A proline sits in a loop on the surface of CutC, a bacterial protein of the PF03932 family, and our starting nanobody gathers several side chains around it. Let's see what happens as we vary that nanobody.

Here is the target: MDWIDPLTTETRLPLIEICVEGIDGLLAAQAAGADRVELCASLVEGGITPSLGTVRAALDQATVPFHVMVRPRGGDFLYSETEYRSMLADVAALRDLGVPGVVFGCLNADGTIDEKRMGELTEAAGPLNVTCHRAFDMTRDPAEALEALIRCKVGRVLTSGQRDSAIEGLPLLADLVRQAGDRIIILGCGGLDLANIAEVRRKTGLAEMHFAALKDVPSTMRYRNPKVGMGGSDLDREYRNTLTDTPLVAATIAAAKA

And here is the starting binder: EVQLLESGGGEVQPGGSLRLSCAASGFTLTYANVSWYRQAPGKQREWVSVIKRDDYTFYAESVKGRFTISRDNAKNTLYLQMSSLRAEDTAVYYCAKPGEKVPKSGEPMYFYWGQGTLVTVKP

The two are predicted to dock like this:
């Protein structure tokens, strides 16, 4: 039972990780009872690397473990050499700061795991927990990709079973849990919510589950300039904040653990 | 409770060798990624080496080929064999384990750290 240390691990209940944007999201998720947080910037892109200041605030204020996204841009996971070198630098800096974990994923153009880059990033992470994010869901052969991650010594993979939702991905999620055994943790995700999270847990045997529960809150700016967008296609986004919904997170965690 | 107790530090001549030990309790060493870090006077703490739960090891570039991390699972003890020591290796050496809980105020928040053992390489 190499994955579970009886001195350090809760038995039988799933570990619930909440994906958040920025320090306020982390604080909201931990107040809601999250077991772990995935700390990102820009969830509109699916999560990118948060600023050093955000990471330092998390180190000062978190009461639960957090894993830091290392992703230099939105879009695909086929990085240029300069983008990749920036990821290496970010991982090394986070390692030296002593964050609990890091999250990354690199692919080859043919849809396979880039084992050279994943191995180098995992080495650079030193003692940190390493998760491969949903780049895994973009691979062309998930069974082969899982073995590739195990060879790279990656500790965890975040996956929705290569579908838009965990419900659609249920058969593969269950297969991956069986294939993984003790060798790598399957962290299940993809539209997990109050209505479905208990069913997904039961049908897959996932030990760890991941979701974000978000709400839109209007800006408290009294003056607004309707003539300017800051780079999004939706001008209303300039005055709409997307925040972690603490009560919904708490309720969904309770459903997962019921 | 997780505890890490380092020993084996001391003074050594350039080119010399030392072996550091870290006695672990409150967790099973085999199931954890356990590291050595070091901190030279006036510098930030830096990672030195890790041994992973599959006995895979990684090293900082500055120590590759000179330092060897190992563990004895029966004794729940981590080792760092240091050879070809240089003046820049002078530091307090810490063993460390990532944790799942936030440590007390003022400590690095997700690592359990030992008290440290001083290694001095004479100029």

That proline is the target's Pro127. Every structure and every effect on binding here is a model's prediction, with nothing measured. Residues are numbered sequentially along each chain, without an antibody scheme.

## Step 1: Position 58

We begin with lysine in place of Phe58, a CDR2 residue resting against the target's helical Glu123. The calculation disfavors it. No reliable bound arrangement emerges, which suggests that a possible charge pair is a poor substitute for the ring.

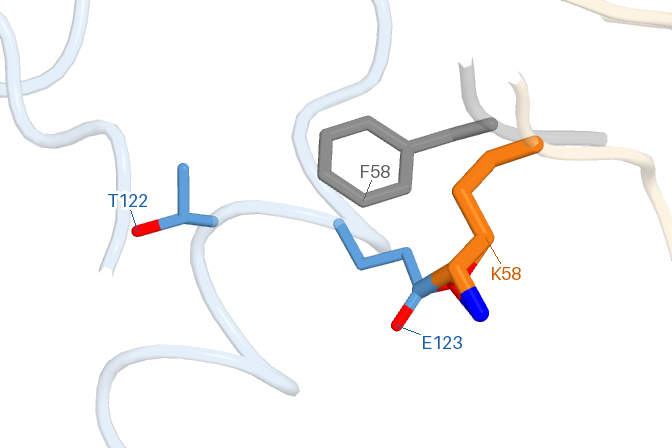
Lysine in place of Phe58 near target Thr122 and Glu123, with the old side chain gray, the new one orange and the target blue. The close-ups each come from a single predicted structure, whose polar contacts are dashed; the description keeps to bonds found in a majority of the models.

## Step 2: Position 110

Next comes phenylalanine in place of Tyr110, which touches the target's Phe66 and Pro100 from CDR3. The swap is predicted to be tolerated, with no real change. The ring keeps both partners and adds Ala62, Val64 and Pro65, so the hydroxyl seems dispensable. We stay with tyrosine.

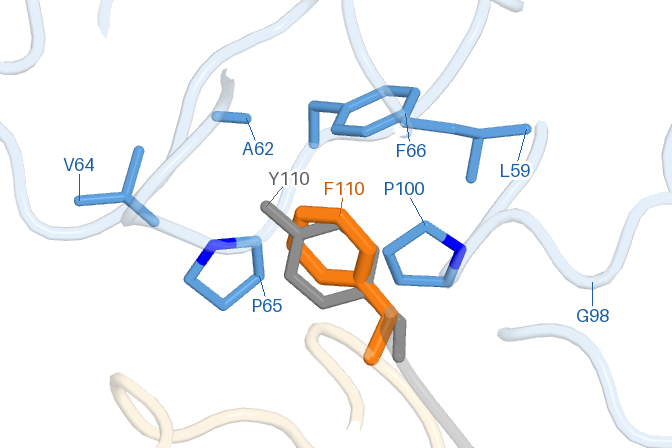
Phenylalanine in place of Tyr110, with target residues including Phe66 and Pro100.

## Step 3: Positions 54 and 102

Now we take two swaps together: glycine in place of Asp54, which grazes the target's Lys153, and proline in place of Val102, which has no lasting partner. The calculation strongly favors the pair, and we carry both forward.

Neither new residue holds a steady contact, but the binder repositions. Its Lys52 gains packing with Pro127 and a hydrogen bond to the target's Leu128 backbone, while its Ser35 and Tyr37 leave Pro127. Altered loop shapes may be responsible, though we cannot credit either swap alone.

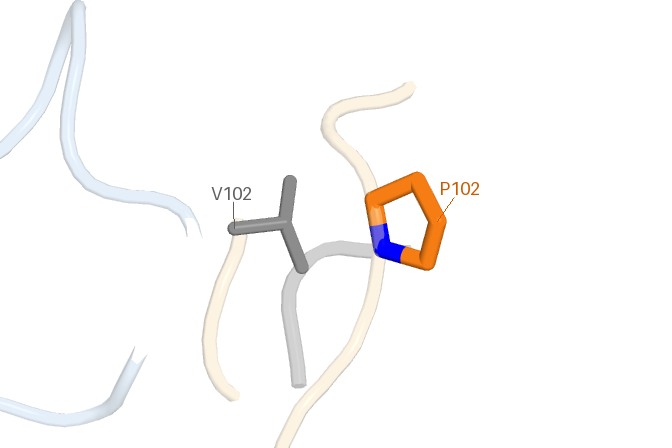
Proline in place of Val102, with the old binder laid onto the new pose and no target residue close enough to draw.

## Step 4: Position 99

What about isoleucine in place of Gly99, which just brushes the target's Pro65? The calculation finds it about level with the best design so far. Isoleucine settles against Pro65, and a shift brings the binder's Pro102 onto target Asp35 and Val64. The added contacts bring no evident benefit, so glycine stays.

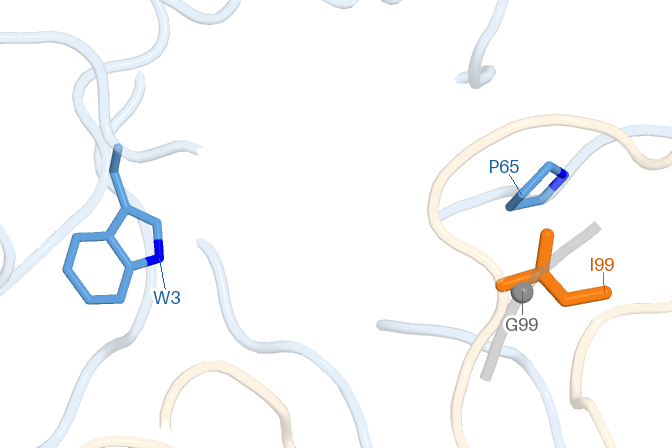
Isoleucine in place of Gly99, near target Trp3 and Pro65.

## Step 5: Position 56

The binder's Tyr56 lies against the target's Lys153 and hydrogen-bonds to the Ile150 backbone. Glutamate in place of Tyr56 is predicted to be damaging. It still touches Lys153, but the hydrogen bond goes, and the binder shifts, pulling its Lys52 off Pro127 and Leu128. Opposite charge apparently cannot replace what tyrosine supplies.

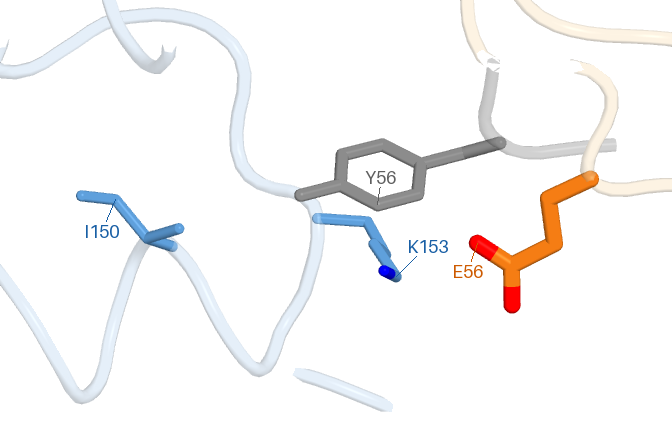
Glutamate in place of Tyr56, beside target Ile150 and Lys153.

## Step 6: Position 111

We try tryptophan in place of Phe111, a CDR3 ring that scarcely reaches the target's Gly98. This is favored by the calculation, and we keep it. Tryptophan hydrogen-bonds to the Gly98 backbone, probably through the ring NH that phenylalanine lacks. That seems to outweigh a lost contact between binder Tyr110 and target Phe66.

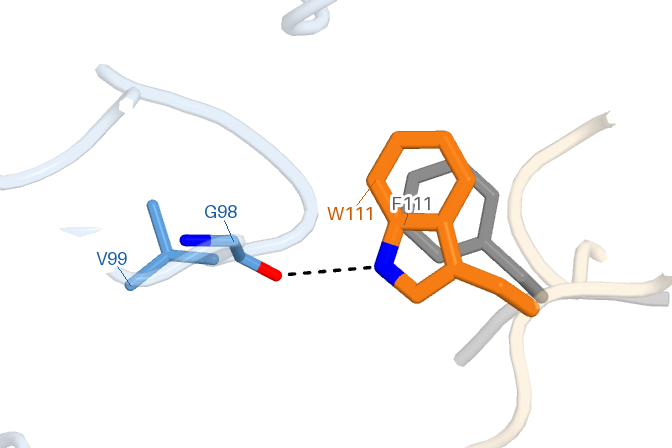
Tryptophan in place of Phe111, beside target Gly98 and Val99.

## Step 7: Position 56

Consider glycine in place of Tyr56, whose ring leans on the target's Lys153. The calculation strongly disfavors it. Only a glancing contact remains, presumably because glycine has no side chain to lay along the lysine's hydrocarbon stem.

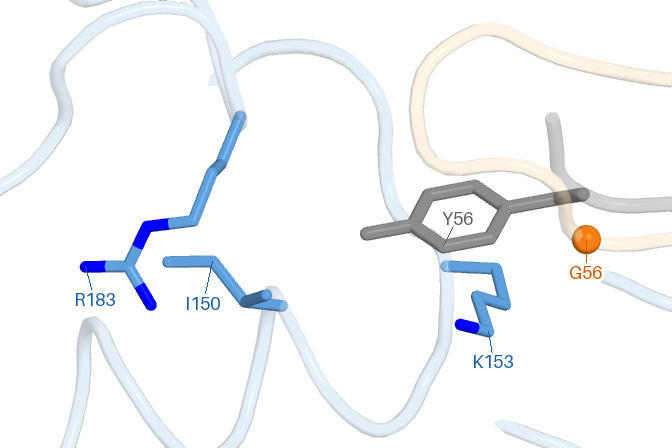
Glycine in place of Tyr56, near target Ile150, Lys153 and Arg183.

## Step 8: Position 33

In CDR1 we put glutamine in place of Asn33, which hydrogen-bonds to the target's Asn129. The swap is predicted to be damaging. Glutamine bonds to the Pro127 backbone instead, and binder Tyr31 picks up target Asp182. The amide chemistry is unchanged, so the shorter reach probably suits Asn129 better.

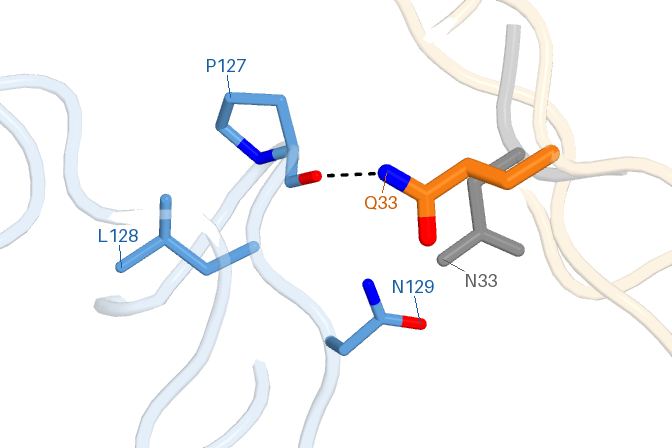
Glutamine in place of Asn33, by target Pro127, Leu128 and Asn129.

## Step 9: Position 98

Now take glutamine in place of Pro98, which only skims that same Asn129. It is predicted to be tolerated, without gain. Glutamine hydrogen-bonds to the target's Asn129 and Pro100 backbone, and packs against Pro100. Perhaps lost loop rigidity offsets those bonds. We retain proline.

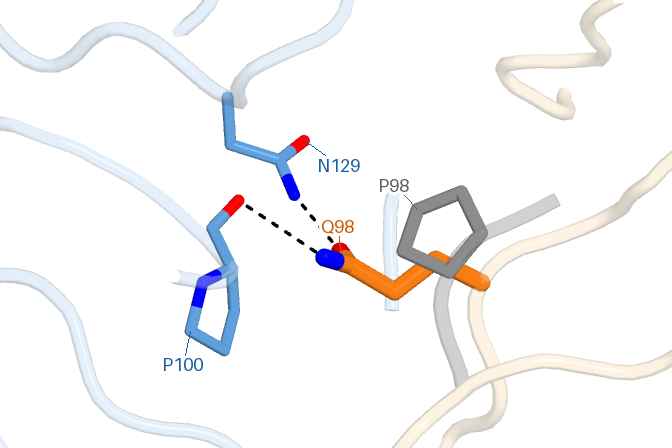
Glutamine in place of Pro98, near target Pro100 and Asn129.

## Step 10: Positions 56 and 102

Here we combine arginine in place of Tyr56 with leucine in place of Pro102. The old residues touch the target's Lys153 and Val64, respectively. The pair is strongly disfavored by the calculation, and the binder cannot be placed with confidence. Arginine may repel the lysine, or leucine may loosen CDR3, but we cannot separate their effects.

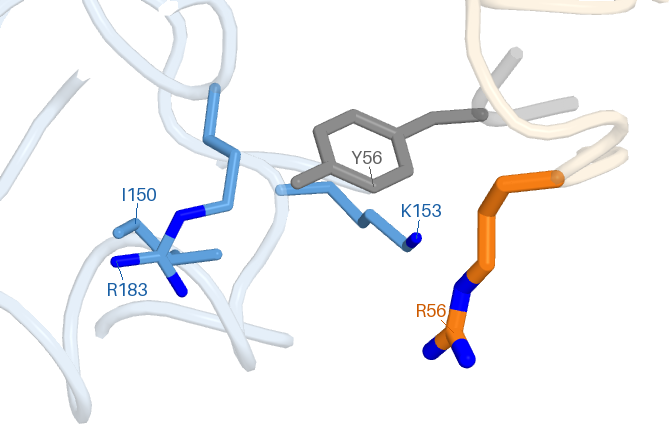
Arginine in place of Tyr56, near target Ile150, Lys153 and Arg183.

## Step 11: Position 52

The binder's Lys52 lies across Pro127 and hydrogen-bonds to the target backbone on either side, at Gly126 and Leu128. Tryptophan in place of Lys52 is predicted to be severely damaging. No convincing pose remains. A rigid double ring probably cannot imitate a flexible chain whose tip donates several hydrogen bonds.

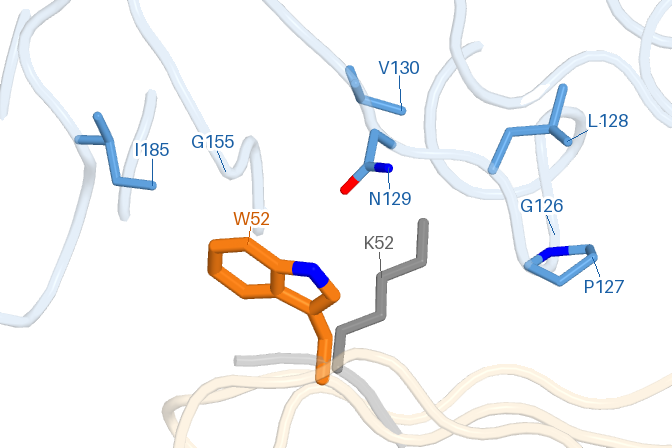
Tryptophan in place of Lys52, laid onto the earlier design's pose, with target residues including Gly126, Pro127 and Leu128.

## Step 12: Position 99

Back in CDR3, we try proline in place of Gly99, still only brushing the target's Pro65. This is predicted to be advantageous, and it joins the best design so far.

Proline rests on the target's Pro100. Elsewhere, binder Tyr31 meets target Asp182, binder Arg53 hydrogen-bonds to that residue's backbone, and binder Glu100 bonds to target Asn129. Since isoleucine brought no gain here, proline's backbone constraint may matter more than nonpolar bulk.

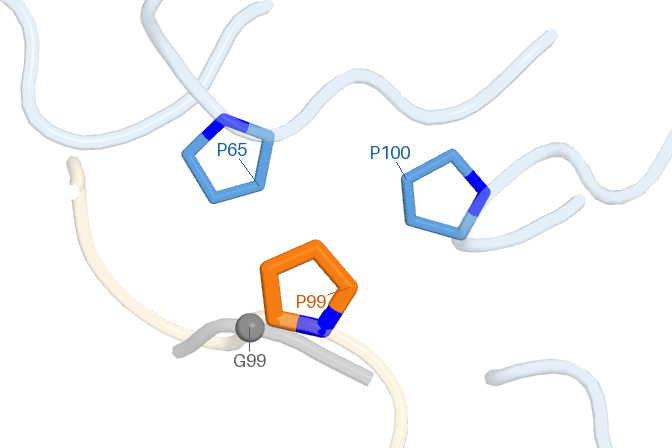
Proline in place of Gly99, beside target Pro65 and Pro100.

## Step 13: Position 52

Next is tyrosine in place of Lys52, which still spans the target's Gly126 to Leu128. The calculation disfavors it heavily and yields no dependable placement. As with tryptophan, a ring bearing a hydrogen-bond donor seems unable to match lysine's hold on this backbone.

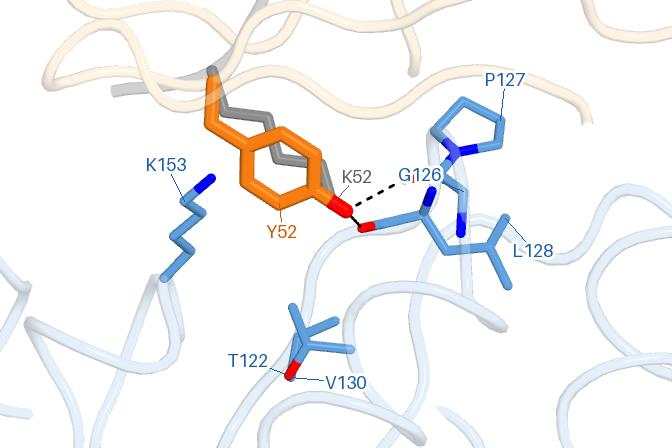
Tyrosine in place of Lys52, with target residues including Gly126, Pro127 and Leu128.

## Step 14: Position 50

Nearby we put phenylalanine in place of Val50, which sits against Pro127. The swap is predicted to be very damaging. The ring touches the target's Gly126 and Pro127, but the binder's framework Trp47 loses both, and its Tyr31 leaves target Asp182. The larger side chain likely crowds out its neighbor.

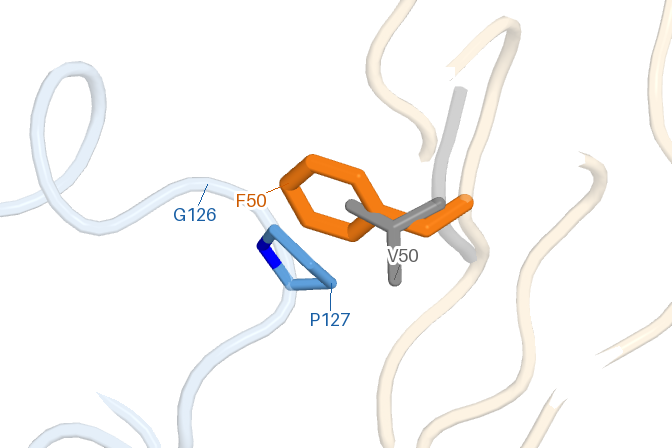
Phenylalanine in place of Val50, beside target Gly126 and Pro127.

## Step 15: Positions 58 and 111

We pair leucine in place of Phe58 with leucine in place of Trp111. Phe58 covers the target's Thr122, Glu123 and Lys153, while Trp111 bonds to the Gly98 backbone and touches Pro127 and Leu128. The calculation strongly disfavors the combination.

Leu58 keeps only Glu123, and Leu111 merely touches Gly98. The binder shifts, and its Asn33 loses the bond to Asn129. Smaller side chains probably cover these patches less well, though we cannot divide the blame.

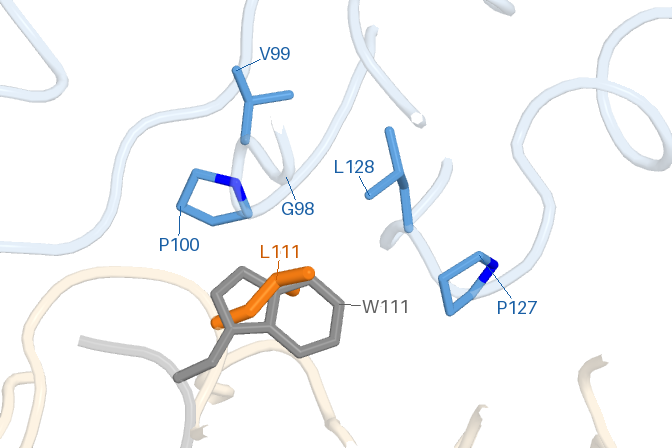
Leucine in place of Trp111, with target residues including Gly98, Pro127 and Leu128.

## What this target wants

The best design overall comes from step 12, and the calculation favors it by a wide margin over the start. It carries glycine in place of Asp54, proline in place of both Gly99 and Val102, and tryptophan in place of Phe111.

Here is its sequence: EVQLLESGGGEVQPGGSLRLSCAASGFTLTYANVSWYRQAPGKQREWVSVIKRGDYTFYAESVKGRFTISRDNAKNTLYLQMSSLRAEDTAVYYCAKPPEKPPKSGEPMYWYWGQGTLVTVKP

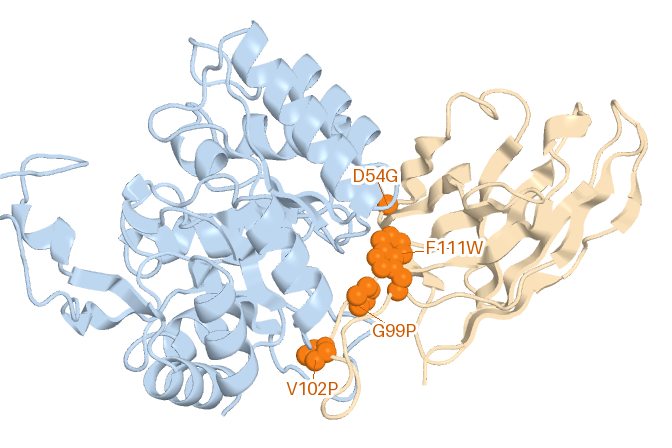
The final complex, with the target pale blue, the binder pale orange and side chains that differ from the start as orange spheres.

The predictions favor a close fit around the target's Pro127 loop: lysine at binder position 52 to bond with the backbone, and compact valine at 50 to leave room for Trp47. They favor aromatic rings at 56 and 58 against the target's Lys153 and nearby helix, a short amide at 33 for Asn129, and tryptophan at 111 to reach the Gly98 backbone. They also prefer proline at 99, and glycine at 54 together with proline at 102.

What they advise against is a ring at 50 or 52, a longer amide at 33, and trading the rings at 56 and 58 for charged or small side chains. Extra contacts alone, as at 98 and 110, need not improve predicted binding.